User: The target is a BrnT family toxin, and the site mixes greasy side chains and exposed strand backbone with charges of both signs. How does a nanobody cover the greasy parts without leaving polar groups stranded?

Target sequence: MKIEFDEEKRQRTLADRGLDFADATLVFDGPKFTVLDDREDYGEERFLTLGYLGDRLVAIIWTPRGAARRVISMRKCIDRERRKFRRFVGRSG

Starting nanobody: QVQLVESGGGLVQPGGSLRLSCAASGFTISKSAMTWVRQAPGKGPEWIAVIFRSGFTERTDSTKGRFTISRDNAKNTLYLQMTSLKPEDTALYYCAKQTKYSPDDLYRGPGTQVTVSS

A model of the two together, with the target as the first chain:
């Protein structure tokens, strides 16, 4: 799976949150839950994926770019998202 | 109004296949994110797969690639193709329309029972 992102935003997110967009494949290839991000009309489909990066449950906003996934943002899950993930996602292995 | 009706469940032997259908009315499925969820007896719901407006799909790791979501936009119908069925796949399977960003706001059908047993 190919990942795209804005390098400057990657560096800011890594510095501010300790989360690296380059690690998104680890989240996408593991236990996950994906929904449509329809909070606004973005002019394109945007998706929210909840999944693990190490022991941390993270939320990734992304959009398809052909065979690649363009990561727009990555953050720690809020409590509501964490509860939903635990409710709906079977554990890997 | 919005209505989802699942069908195609039943009793099947391990290793078998089933195709579940979800007939939708009151909205156009190709303009919504549509999902399958299952609930085994005594357990919470489990997300299985989603198909988005663009046709992009994603599925849970737990079924190890044995289940495939699809749709027929002309018939306004969602499908779940299940193969290599196992006893642990026994559950009520229902389709849902994602109405908001949060999975809490799924509009679901009543479901169709799948039972995998010898």
């Amino acid at each position: 799976m190919k990942i795209e992102f804005d390098e400057e935003k990657r560096q800011r997110t890594l510095a501010d949150r300790g989360l690296d967009f380059a690690d998104a494949t680890l989240v996408f290839d593991g236990p996950k839950f994906t929904v449509l991000d329809d909070r606004e009309d973005y002019g394109e489909e945007r998706f929210l994926t909840l999944g693990y990066l190490g022991d941390r449950l993270v939320a990734i906003i992304w959009t398809p770019r052909g065979a690649a996934r363009r990561v727009i943002s990555m953050r720690k899950c809020i409590d509501r998202e964490r509860r939903k993930f635990r409710r709906f996602v079977g554990r890997s292995g | 109004q919005v209505q989802l009706v699942e069908s195609g469940g039943g009793l099947v032997q391990p290793g078998g296949s089933l195709r579940l259908s979800c007939a939708a009315s009151g909205f156009t499925i190709s303009k919504s994110a549509m999902t399958w969820v299952r609930q085994a007896p005594g357990k919470g719901p489990e997300w299985i797969a989603v198909i988005f407006r663009s046709g992009f799909t994603e599925r849970t790791d737990s079924t190890k690639g044995r289940f495939t979501i699809s749709r027929d936009n002309a018939k306004n119908t969602l499908y779940l193709q299940m193969t290599s069925l196992k006893p642990e796949d026994t559950a009520l399977y229902y389709c849902a329309k994602q109405t908001k960003y949060s999975p809490d706001d799924l509009y679901r059908g009543p479901g169709t029972q799948v039972t995998v047993s010898s």

Reply: It has to match shape and charge together, which we can examine swap by swap. Every structure and outcome here is computed, with no laboratory measurement behind it. Each trial is compared with the template, the best design so far. Swaps are always in the binder, numbered sequentially along its chain rather than by an antibody scheme.

User: T99, in CDR3, has no steady contact with the target. Does T99R bring stronger binding than the template's?

Reply: No, predicted binding matches the template's. R99 only grazes target D38, probably too loosely for the opposite charges to matter. Binder R59 gains a backbone hydrogen bond to target K32, without evident benefit.

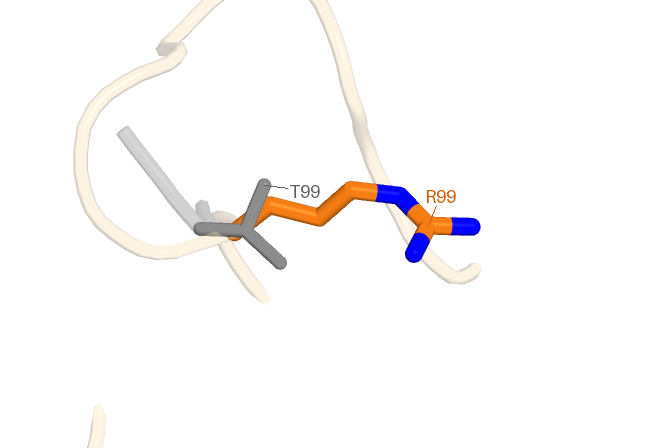
T99R, with the old side chain gray and the new one orange; target residues would be blue, but none is near enough to draw. Here and below, any dashes link polar atoms that lie close in one sampled model; only those that persist from model to model count as bonds in the text.

User: S54, in CDR2, hydrogen-bonds to target E45 through both backbone and side chain. Can I order S54N without worrying about losing binding?

Reply: Yes, binding is expected to hold steady. N54 rests against target E45 without those bonds. The pose shifts, parting binder V37 from target F88 and binder Y101 from target D37 and R39, so the interface seems to have some play.

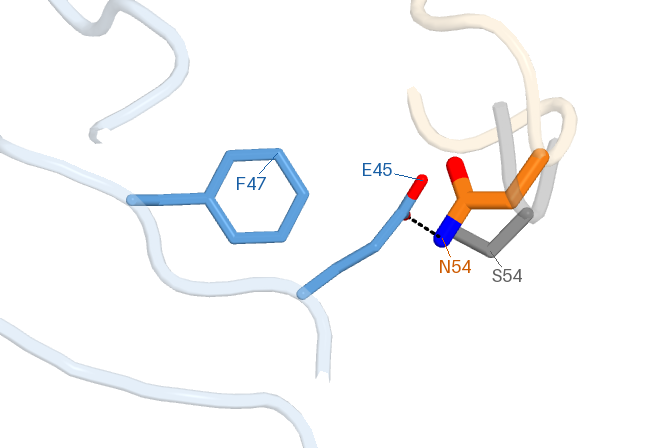
S54N beside target E45 and F47.

User: Back to T99, which lacks a steady partner. What happens to binding with T99K?

Reply: Predicted binding stays level. Like arginine, lysine merely brushes target D38, suggesting that a positive charge here has little to grip.

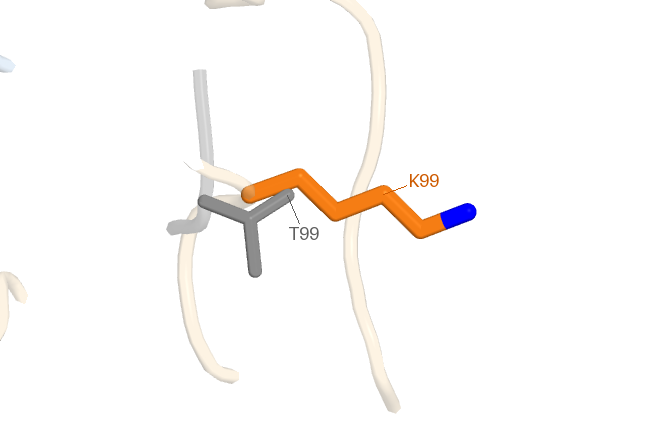
T99K, with no target residue close enough to show.

User: F52, in CDR2, lies against target T34, V35, L36 and F47. Does F52T strengthen binding?

Reply: No, modelled binding is about the same. T52 keeps target F47 and hydrogen-bonds to target E45, which may offset the missing ring. Elsewhere, binder Y101 loses its backbone bond to target D38, and binder P103 leaves target F33.

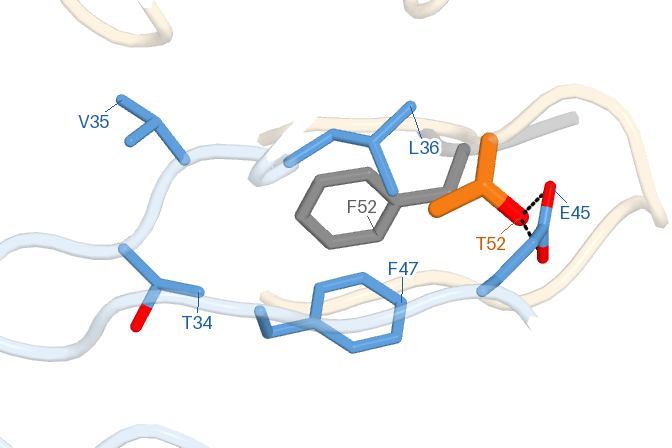
F52T among target T34, V35, L36, E45 and F47.

User: F52 covers that same patch, while binder R59 only skims target K32. Can I safely order F52Y/R59Y?

Reply: No, predicted binding drops sharply. No reliable bound arrangement emerges, so there are no new contacts to read. The added hydroxyl at 52 might crowd a snug site, but either swap could be responsible.

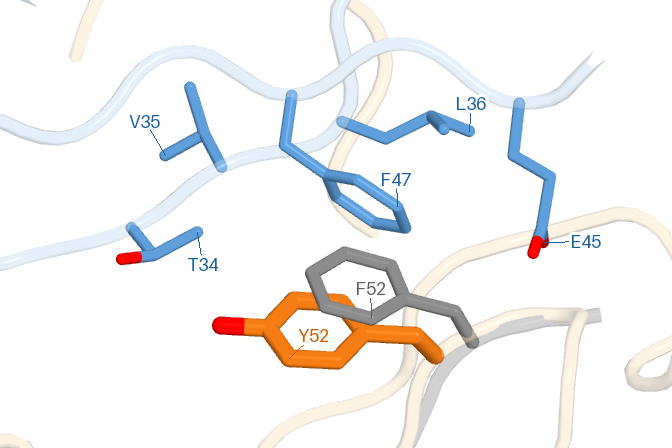
F52Y with target T34, V35, L36, E45 and F47.

User: Y101, in CDR3, touches target D37, R39 and L48, and its backbone bonds to target D38. What happens with Y101W?

Reply: Computed binding stays level. The pose shifts, and W101 meets target L48, R80, E81 and K84. Binder S102 and P103 reach target F88 as binder V37 leaves it, and binder Q98 loses its bond to target L36. The larger ring appears to trade one set of contacts for a comparable one.

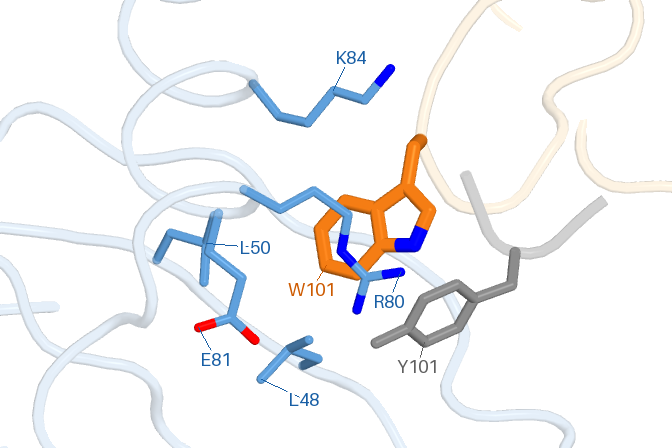
Y101W, with the old binder laid onto the new pose, near target L48, R80, E81 and K84.

User: F56, in CDR2, sits against target F47 and W62. Does F56L bind more strongly than the template?

Reply: No, the two are predicted to be about equal. L56 keeps both partners and adds target P64, while binder V37 slips off target F88. An aromatic ring seems unnecessary on this greasy patch.

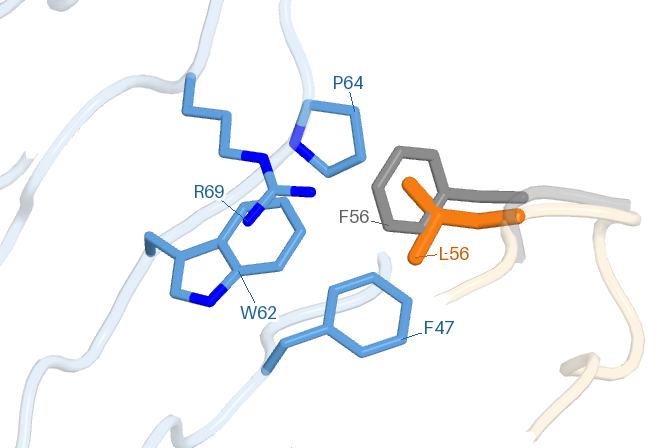
F56L facing target F47, W62, P64 and R69.

User: R59 grazes target K32, and Y101 engages target D37, D38, R39 and L48. Can I order R59L/Y101F without losing binding?

Reply: No, binding is predicted to fall. The variant's placement is too uncertain to explain why. Losing the arginine's charge or the tyrosine's hydroxyl could matter, and this pair cannot separate them.

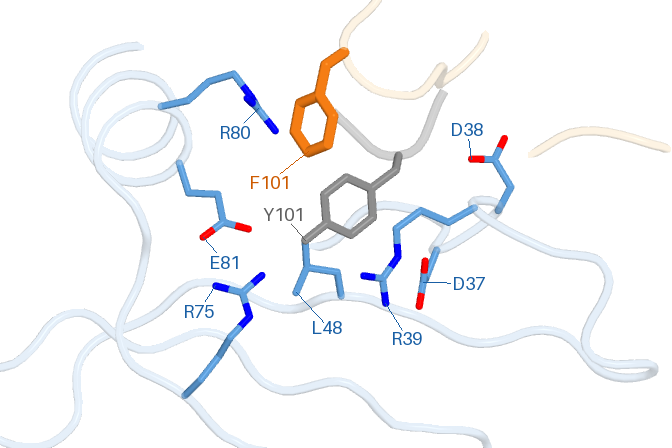
Y101F laid onto the template's pose, near target D37, D38, R39 and L48.

User: What happens when F56, the ring against target F47 and W62, takes the swap F56I?

Reply: Binding stays level in the prediction. I56 touches only target P64, while binder Y101 loses its bond to target D38 and binder D104 its packing against target K84. Position 56 apparently accepts several hydrophobic shapes.

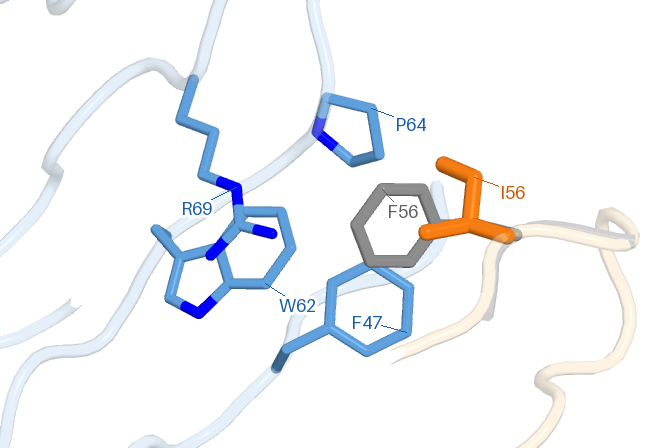
F56I alongside target F47, W62, P64 and R69.

User: F52 rests on target T34 to L36 and F47, and binder S102 just brushes target R80. Does F52Y/S102T bring stronger binding?

Reply: No, predicted binding is far weaker, with no dependable pose. Both variants carrying F52Y fare badly, which casts suspicion on its hydroxyl, perhaps for lack of room. Neither trial isolates that swap, however.

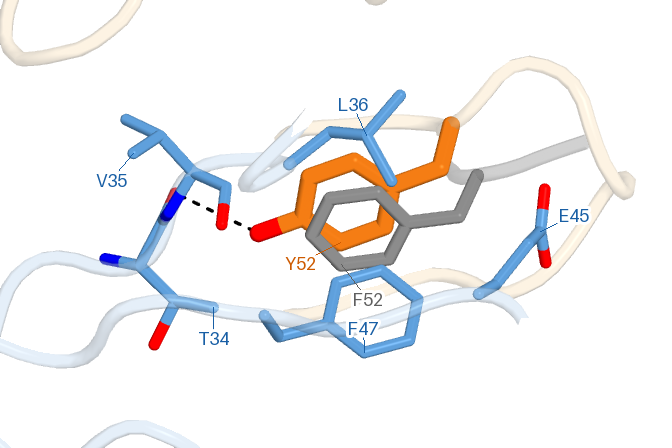
F52Y set against target T34, V35, L36, E45 and F47.

User: Q98, in CDR3, hydrogen-bonds to the backbone of target L36, and Y101 contacts target D37 to R39 and L48. Is Q98Y/Y101Q safe to order?

Reply: No, binding is expected to drop, and the new contacts cannot be assigned. Tyrosine may be too bulky beside the target strand, or glutamine may cover less surface than the ring it replaces.

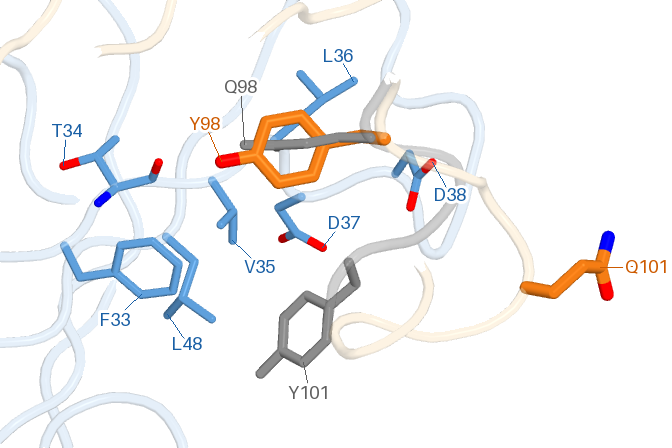
Q98Y/Y101Q laid onto the template's pose, with target F33 through D38 and L48.

User: V50, in CDR2, makes only glancing contact with target T34. What happens with V50R?

Reply: Predicted binding deteriorates greatly, and the nanobody finds no convincing placement. A long, charged side chain plausibly cannot fit where valine tucks in. Light contact need not mean spare room.

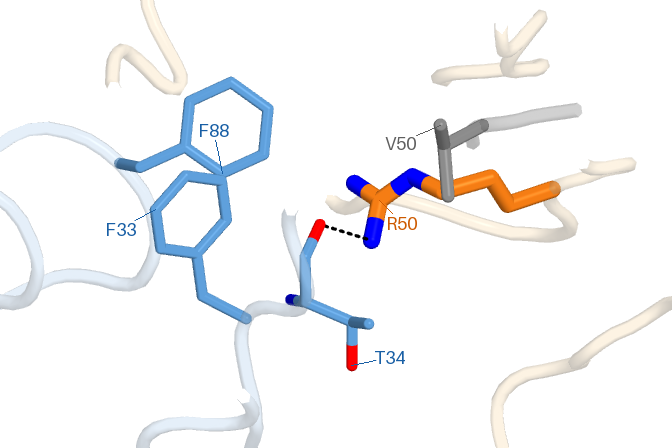
V50R near target F33, T34 and F88.

User: Does F52L, replacing the ring on target T34, V35, L36 and F47, improve on the template?

Reply: No, computed binding is comparable. L52 keeps target L36 and F47. Binder W47 and V50 close in on target T34, although binder E58 loses its hydrogen bond there. Neighbours seem able to compensate for a smaller residue at 52.

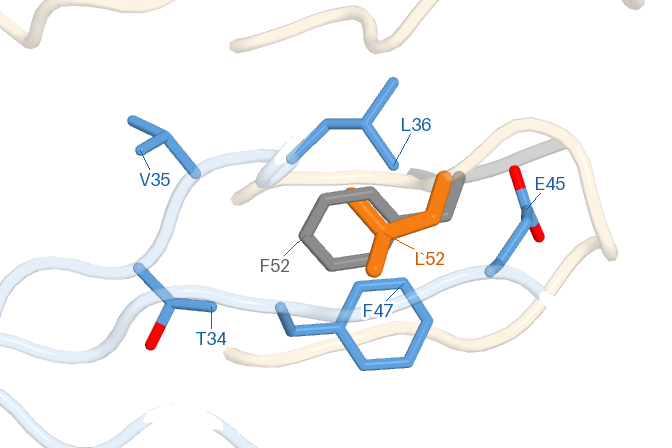
F52L with target T34, V35, L36, E45 and F47.

User: S54G removes the hydroxyl that bonds to target E45. Can I order it without losing binding?

Reply: Yes, predicted binding holds. G54 has no steady partner, and the pose shifts, costing binder R53 and Q98 their hydrogen bonds to target E45 and L36 respectively. New contacts may compensate: binder D61 meets target G30, and binder S102 and P103 meet target F88.

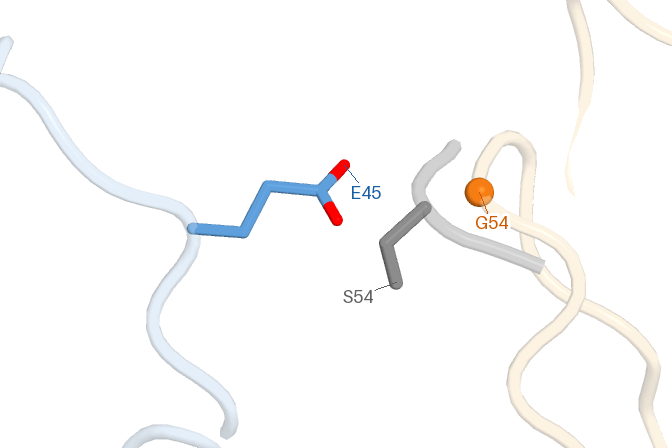
S54G next to target E45.

User: A33, in CDR1, scarcely reaches target L36. What happens when the binder carries A33W?

Reply: Modelled binding deteriorates. Without a trustworthy pose the cause is uncertain, but tryptophan may need much more space than this position offers.

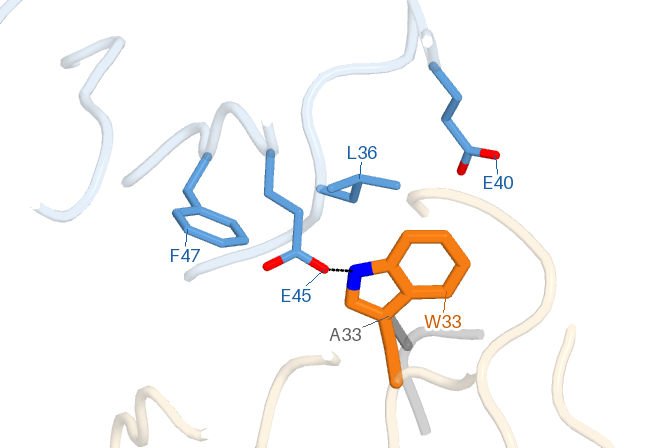
A33W amid target L36, E40, E45 and F47.

User: E58, in CDR2, touches target K32, hydrogen-bonds to target T34 and forms a salt bridge with target R69. Binder Q98 bonds to the backbone of target L36. Does E58R/Q98D strengthen binding?

Reply: No, predicted binding weakens severely, leaving no clear pose. R58 would bring a positive charge toward target K32 and R69, so repulsion is a reasonable guess. D98 could also contribute, being shorter than glutamine and lacking its hydrogen-bond donor.

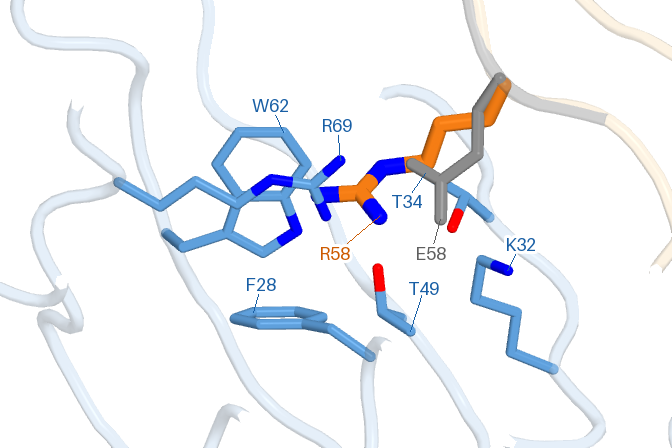
E58R laid onto the template's pose, near target K32, T34, W62 and R69.

User: E58 sits among target K32, T34 and R69, whereas L106, in CDR3, has no steady target contact. Can I order E58D/L106E without worry?

Reply: Yes, binding is predicted to improve greatly, and this becomes the template. D58 forms salt bridges with both target K32 and R69 while keeping the hydrogen bond to target T34. Binder W47 settles onto target K32 and T34, and the backbone of binder R59 bonds to target K32. In exchange, binder V37 leaves target F88, and binder Y101 leaves target D37 and D38.

The shorter acid may fit better between the two positive charges, letting its neighbours draw closer. E106 makes no steady contact, but it could affect loop shape or overall charge, so the gain belongs to the pair.

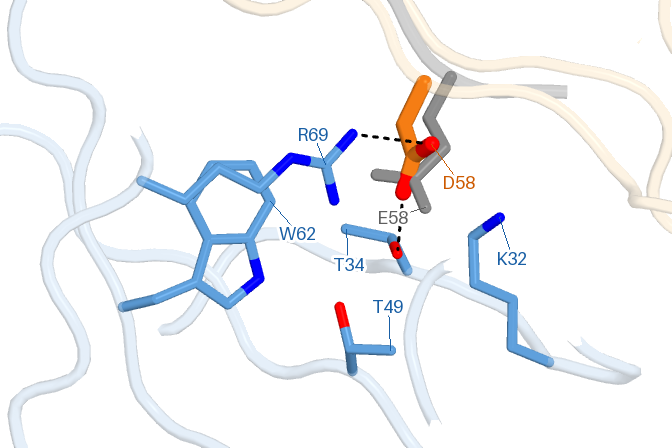
E58D among target K32, T34, T49, W62 and R69.

User: In this template, D105 of CDR3 has no steady target partner. What happens with D105G?

Reply: Predicted binding improves, and the swap is kept. G105 has no steady partner either, and the one gain is binder F56 against target R69, so the contacts explain little. Glycine might let the loop bend more easily, or relieve repulsion between neighbouring binder acids.

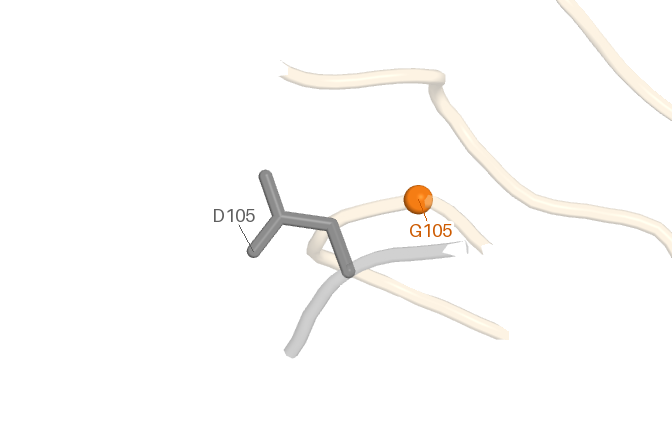
D105G, with no target residue within drawing distance.

User: Which design comes out best overall?

Reply: The one carrying E58D/D105G/L106E. It is predicted to bind far better than the starting nanobody, though confidence in its modelled interface is only moderate.

Final sequence: QVQLVESGGGLVQPGGSLRLSCAASGFTISKSAMTWVRQAPGKGPEWIAVIFRSGFTDRTDSTKGRFTISRDNAKNTLYLQMTSLKPEDTALYYCAKQTKYSPDGEYRGPGTQVTVSS

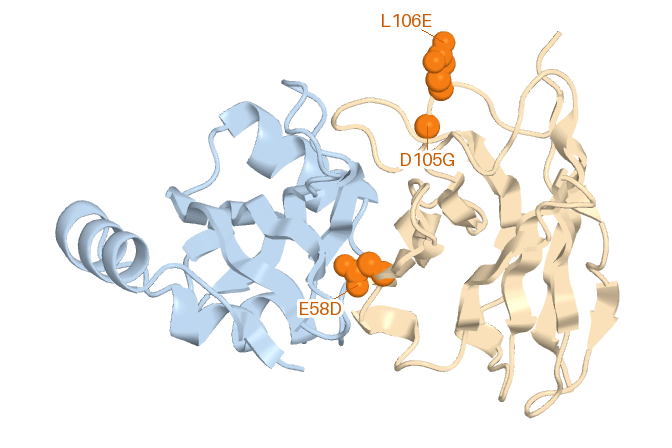
The whole final complex, with the target pale blue, the binder pale orange and E58D/D105G/L106E as orange spheres.

User: So what does this target want from a binder?

Reply: The predictions favor an acid at binder position 58, facing target K32, T34 and R69. The best combination has aspartate there, with glycine at 105 and glutamate at 106, neither in steady contact with the target.

Hydrophobic side chains carry much of the remaining interface. Binder P45, W47 and P103 gather around target F33 and F88, binder F52 covers target T34 to L36 and F47, and binder F56 meets target W62 and P64. Among polar contacts, binder R53 pairs with target E45 and binder Q98 bonds to the target strand's backbone, though neither is varied alone.

Several positions allow alternatives without predicted gain: leucine or threonine at 52, asparagine or glycine at 54, leucine or isoleucine at 56, a positive charge at 99 and tryptophan at 101. The predictions argue against arginine at 50 and tryptophan at 33, where small residues seem to fit. From paired swaps only, they also counsel caution over tyrosine at 52, a positive charge at 58, replacing R59 or Q98, and phenylalanine or glutamine at 101.